User: What is the target, and where does the binder sit?

Target: MITELTRLPVGKENGTAFEKSWIEAEKILVLQPGYVSHKIGRVVEDDQGYILEIVWASMEAHVTDFVGSPDFTAFIEHIAQYLNGDADVVHYATFSSSNNS

Starting binder: NGEEVEDLMITRTLDNGNTLTYKEYIVVNLDTGEYRLLFIFIASRGGRQRLSIDYPIVSSEEEKDRIVEEQRERFERLWEEFRRQ

Reply: The target is an antibiotic biosynthesis monooxygenase from Alphaproteobacteria. Its site combines a helical face, including F72, T73, I76, E77 and A80, with a strand running from A87 to H91. The 85-residue minibinder lays a sheet against the helix and pairs its fourth strand with the target strand. All structures and binding effects here are computed, not measured.

User: Taking the starting binder as the template, what does the swap Y25L do?

Reply: Predicted affinity is higher, so this becomes the template. In the binder's second strand, tyrosine lies against target T73 and E77, whereas leucine touches only T73. Binder K23 loses its hydrogen bond to T73 but gains contact with target F72, and binder L38 reaches T73. The smaller residue may let its neighbors settle closer.

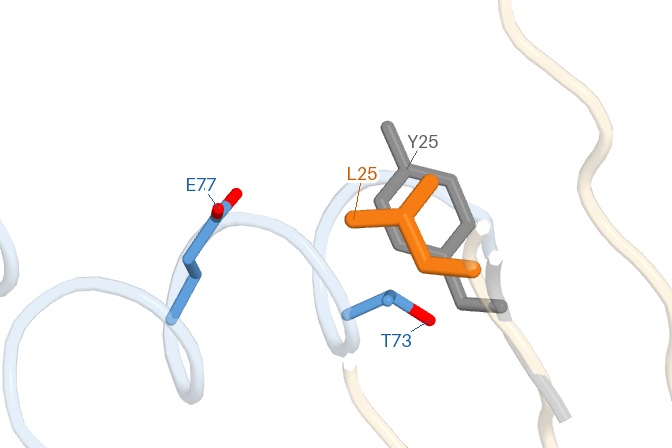
Y25L near target T73 and E77, with the old side chain gray, the new one orange and target residues blue. The close-ups each come from a single predicted structure, whose polar contacts are dashed; the discussion ignores those that don't recur across predictions.

User: And R48L with I53M, both in the fourth strand?

Reply: Computed binding goes down sharply. Leucine keeps arginine's contact with target V90, and methionine adds target L83 to I76 and A80. However, binder L38, I40 and Y55 each lose a helix contact. Neither swap can be blamed separately.

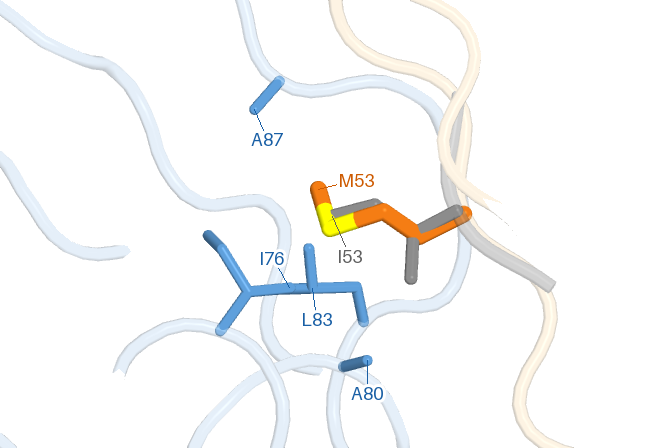
I53M with target I76, A80, L83 and A87.

User: What about I53W alone?

Reply: It is predicted to destabilize the complex greatly. Tryptophan additionally reaches target L83 and A87 and hydrogen-bonds to the A80 backbone, but binder L38 loses target T73 and binder Y55 loses A80. Its bulk probably pushes neighbors off the helix.

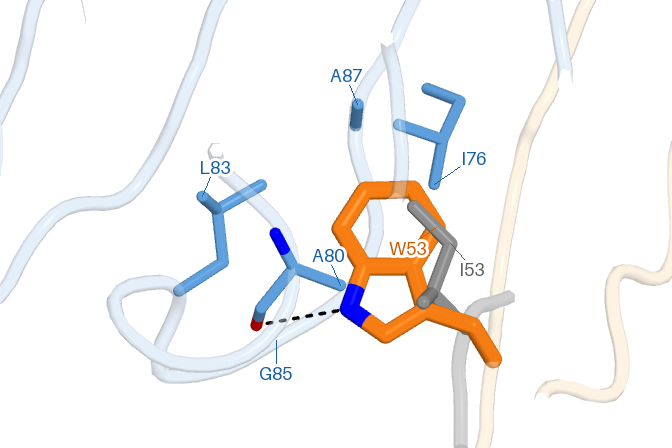
I53W with target I76, A80, L83 and A87.

User: How does R48D with Y55I fare?

Reply: Predicted affinity is far lower, and the binder cannot be placed reliably. In the template, loop residue Y55 hydrogen-bonds to target E77 and rests against A80 and Q81. Isoleucine cannot make that bond, and aspartate brings negative charge toward an already acidic target strand. Either could matter.

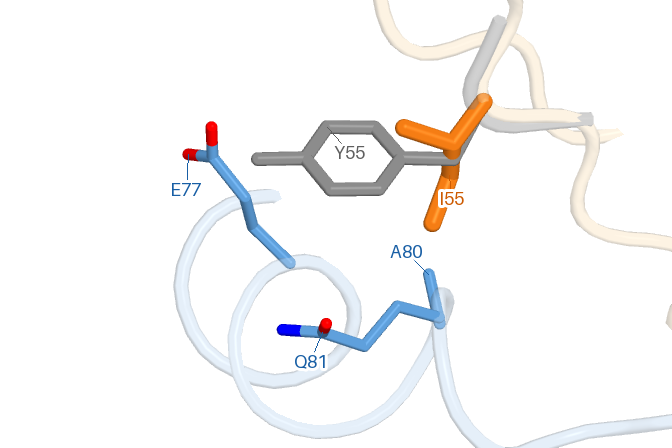
Y55I overlaid on the earlier pose, with target E77, A80 and Q81.

User: The next step is M9L with L51V.

Reply: Computed binding drops steeply. In the binder's first strand, leucine only grazes target G68, which methionine contacts properly. Valine at 51 keeps the backbone hydrogen bond to target A87 but loses F72. Both replacements may be too short.

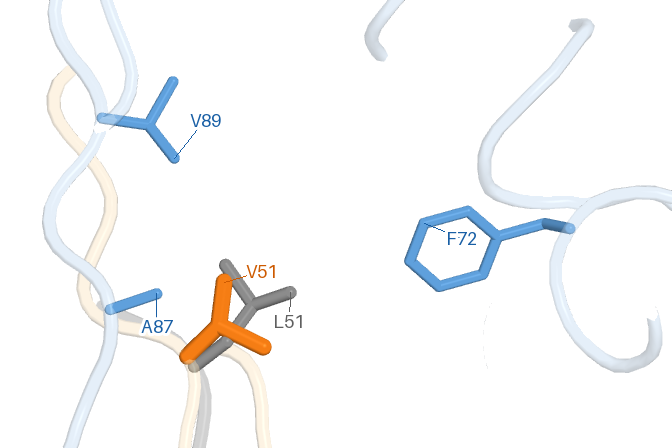
L51V with target F72, A87 and V89.

User: What happens with L51F and Y55E?

Reply: Predicted affinity is lower. Phenylalanine keeps target F72 and adds V89, while glutamate replaces the hydrogen bond to target E77 with a nearby like charge. Repulsion is plausible, though binder G47 also loses its backbone bond to target H91.

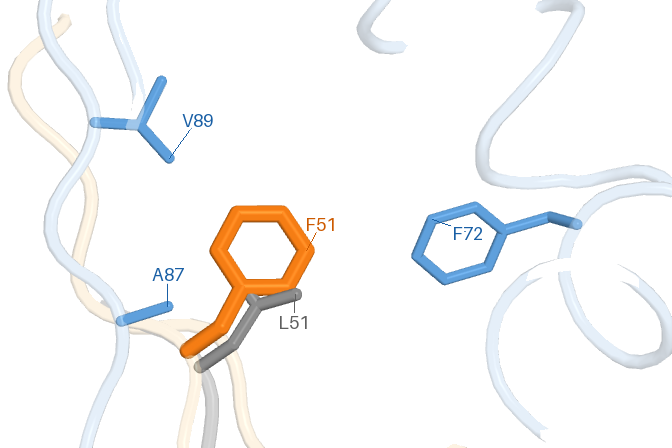
L51F with target F72, A87 and V89.

User: And G47E with R50H?

Reply: The pair is predicted to destabilize the complex strongly. Glutamate, in the loop before the fourth strand, retains the bond to target H91 and touches M59. Histidine hydrogen-bonds to target D86 and D88 but forfeits arginine's salt bridge to D88. Losing positive charge beside these aspartates may hurt, as may losing glycine's flexibility.

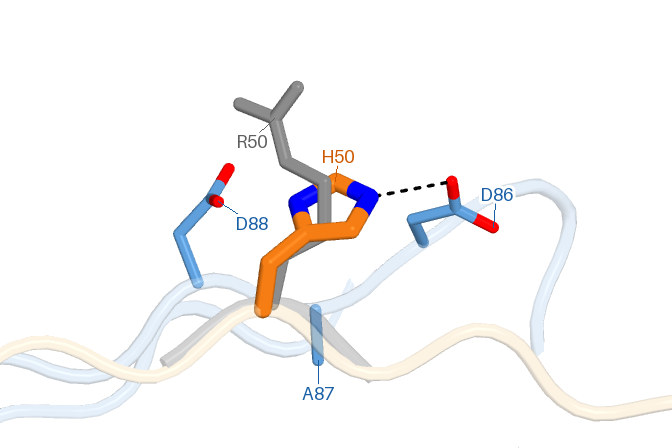
R50H with target D86, A87 and D88.

User: What does K23L do in the second strand?

Reply: Computed binding goes far down. Lysine hydrogen-bonds to the backbone of target V67 and S69, whereas leucine keeps only the F72 contact. Those backbone oxygens likely need a donor, which a hydrocarbon side chain cannot supply.

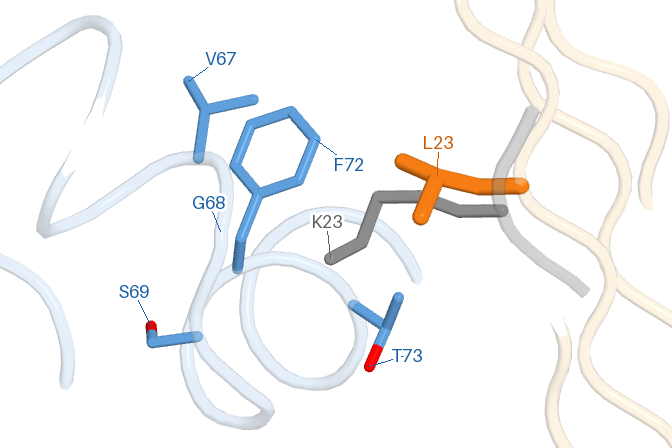
K23L with target V67, G68, S69, F72 and T73.

User: How about K23I with L38F?

Reply: Predicted affinity is much lower. Isoleucine also lacks lysine's bonds and just brushes target V67. In the third strand, phenylalanine keeps target E77 but loses T73 and I76, and binder Y55 lets go of E77. The ring may fit poorly, though its effect is not isolated.

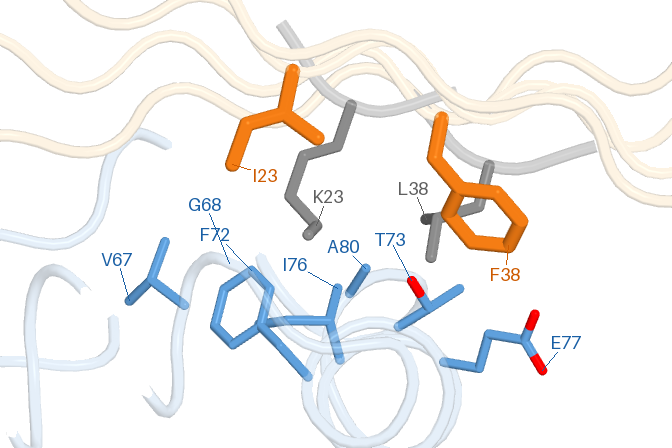
L38F and K23I with target V67, F72, T73, I76 and E77.

User: And Y55L by itself?

Reply: This swap is predicted to destabilize the complex. Leucine retains target A80 but loses Q81 and the E77 hydrogen bond, while binder L38 and I40 each shed a helix contact. Tyrosine's reach and hydroxyl both appear useful.

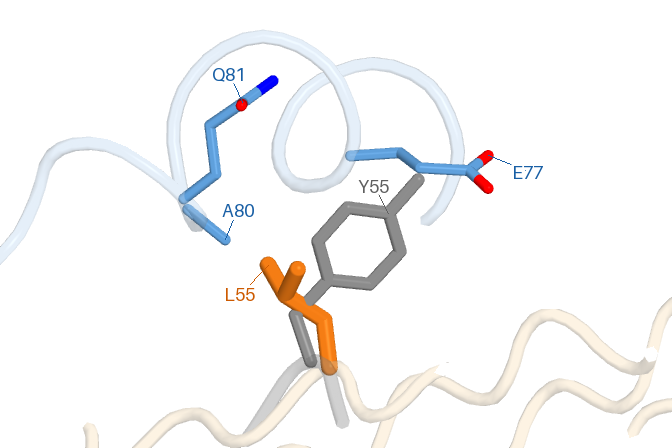
Y55L with target E77, A80 and Q81.

User: What about Q49Y in the fourth strand?

Reply: Computed binding falls a long way. Tyrosine preserves the backbone pairing with target V89 and adds contacts to V63 and H91, but binder G47 loses its bond to H91. The ring may crowd this end of the paired strands.

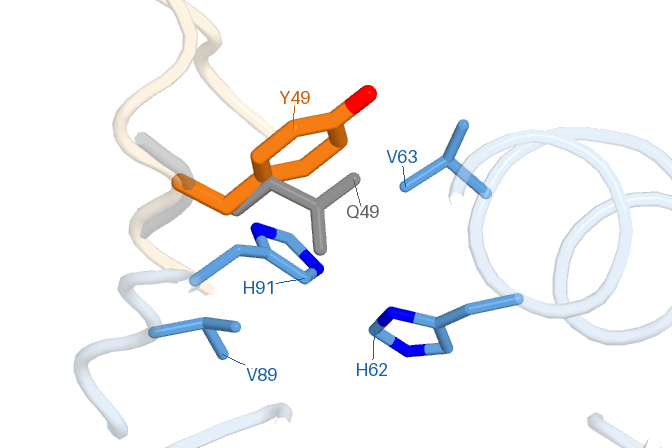
Q49Y with target H62, V63, V89 and H91.

User: The next step combines L38E and Y55F.

Reply: Predicted affinity is far lower, with no dependable binding arrangement. Glutamate would put a charge where leucine meets target T73, I76 and E77, and phenylalanine lacks the hydroxyl that bonds to E77. Both are plausible causes.

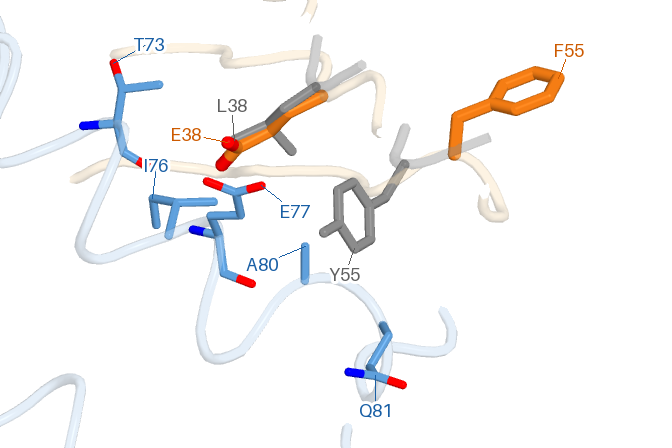
Y55F and L38E overlaid on the earlier pose, with target T73, I76, E77, A80 and Q81.

User: And G47I with L51I?

Reply: Together they are predicted to destabilize the complex severely. Isoleucine at 47 loses the bond to target H91 and only skims that strand. At 51 it stays paired with target A87 but trades F72 for V89. Branching near the backbone may suit neither position.

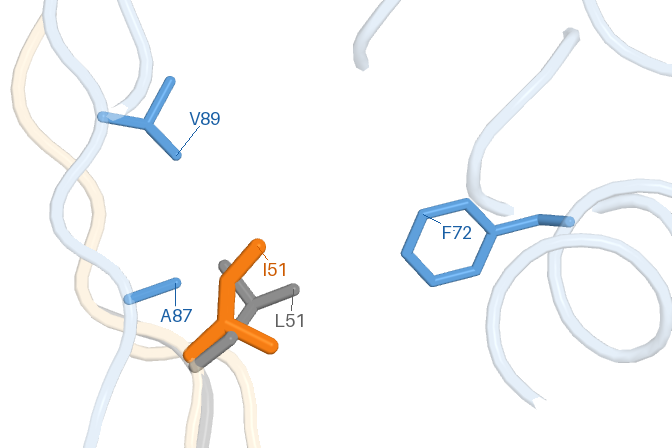
L51I with target F72, A87 and V89.

User: What does R48N do alone?

Reply: Computed binding goes down. Arginine rests against target V90, while asparagine hardly reaches V89 or V90, and binder L38 loses target T73. Arginine's long hydrocarbon stem probably provides useful cover.

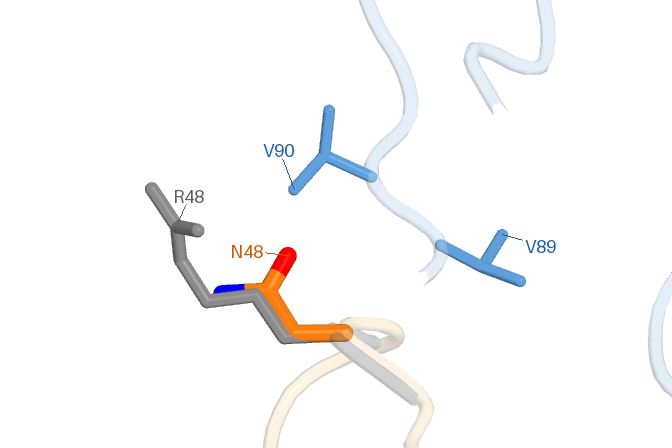
R48N with target V89 and V90.

User: How does L38F with L51K fare?

Reply: Predicted affinity is much lower, and the binder's placement is uncertain. Both original leucines meet nonpolar target side chains, I76 and F72 respectively. A ring at the first or a charge at the second could disrupt that fit.

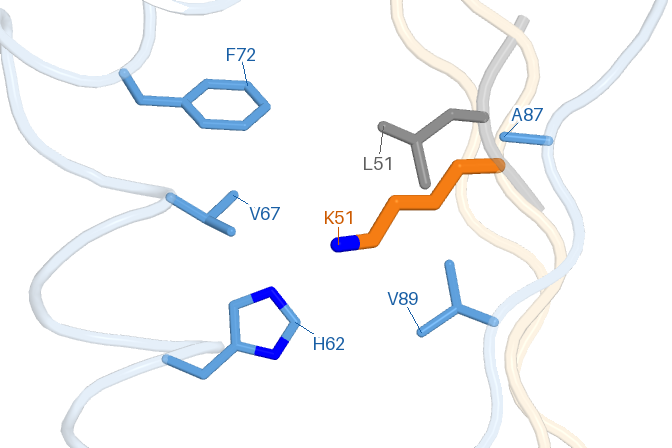
L51K with target H62, V67, F72, A87 and V89.

User: And R48V with Q49I?

Reply: Computed binding drops markedly. Contacts with target V90 and V89 persist, as does the backbone pairing, so the local picture explains little. Farther away, binder L38 loses target T73 and binder I40 loses F72, perhaps reflecting a shifted sheet.

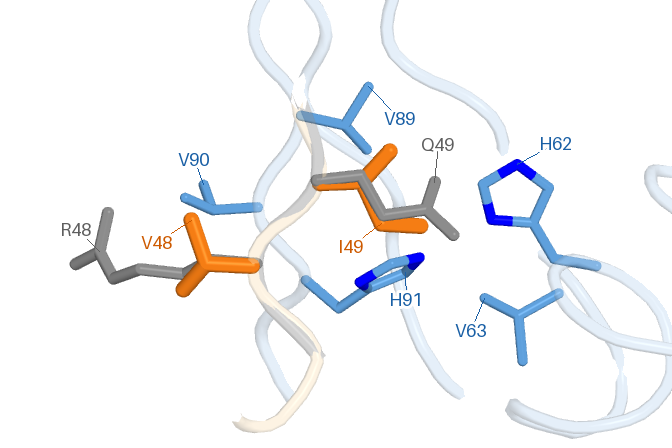
Q49I and R48V with target H62, V63, V89, V90 and H91.

User: What about L25R with Q49L?

Reply: The pair is predicted to stabilize the complex and becomes the template. Where leucine touches only target T73, arginine adds A74, a hydrogen bond to the P70 backbone and a salt bridge with E77. Binder K23 regains its bond to T73 but loses target F72, and binder I40 gains T73. L49 keeps glutamine's contacts with target V89. Arginine looks helpful, but this step cannot divide the credit.

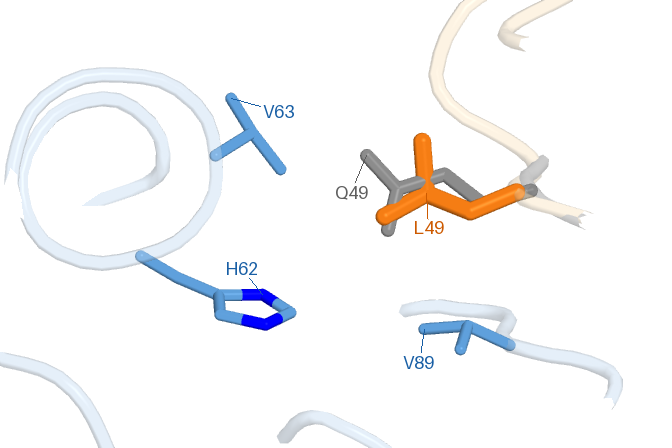
Q49L with target H62, V63 and V89.

User: And R25Y on that template?

Reply: Predicted affinity is lower, so arginine stays. Tyrosine touches target T73 and E77 but lacks the salt bridge, the P70 bond and the A74 contact, and binder I40 loses T73. This isolates arginine's advantage over tyrosine, likely from its charge and reach. The separate effect of L49 remains unknown.

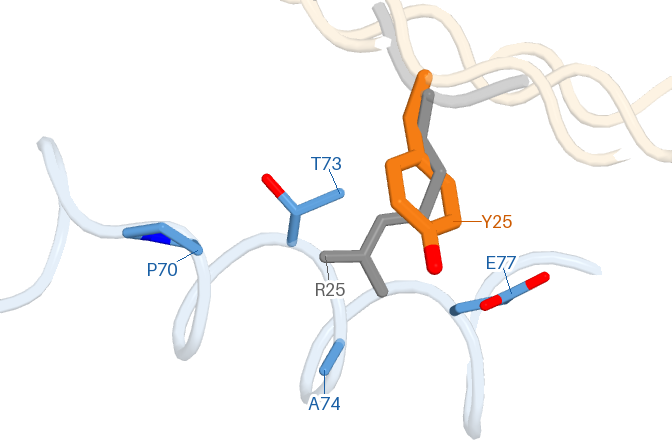
R25Y with target P70, T73, A74 and E77.

User: Which design comes out best overall?

Reply: The one carrying Y25R and Q49L relative to the start. Its predicted affinity is far higher than the starting binder's, and its interface is modelled with confidence.

Final binder: NGEEVEDLMITRTLDNGNTLTYKERIVVNLDTGEYRLLFIFIASRGGRLRLSIDYPIVSSEEEKDRIVEEQRERFERLWEEFRRQ

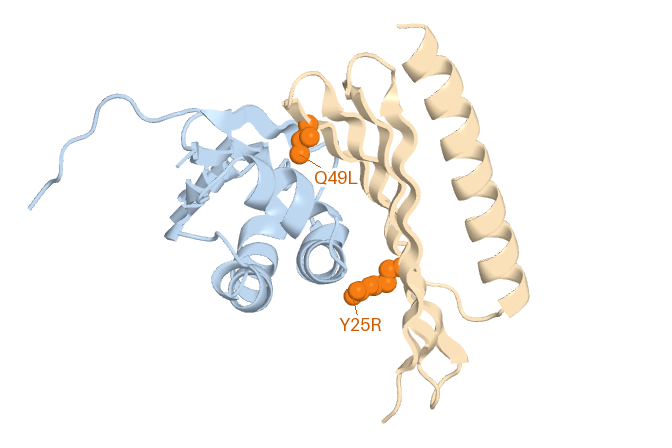
The final complex, with the target pale blue, the binder pale orange and changed side chains as orange spheres.

User: So what does this target want from a binder?

Reply: The predictions favor polar anchors around a snug nonpolar center. Binder K23 donates hydrogen bonds to the backbone of target V67 and S69, while binder R25, R36 and Y55 engage target E77 through positive charge or a hydroxyl. Medium-sized aliphatic residues, binder L38, I40, L51 and I53, cover target F72, T73, I76 and A80.

Along the target strand, the favored design keeps backbone bonds from binder G47, L49 and L51, a long R48 against target V90, and a positive R50 beside target D88. Evidence for positions changed only in pairs is less certain.

The predictions argue against bulky rings at binder 49 and 53, stripping hydrogen-bond donors from 23 and 55, and probably placing acids near the target's carboxylates. Extra contacts are a poor trade when neighboring residues lose theirs.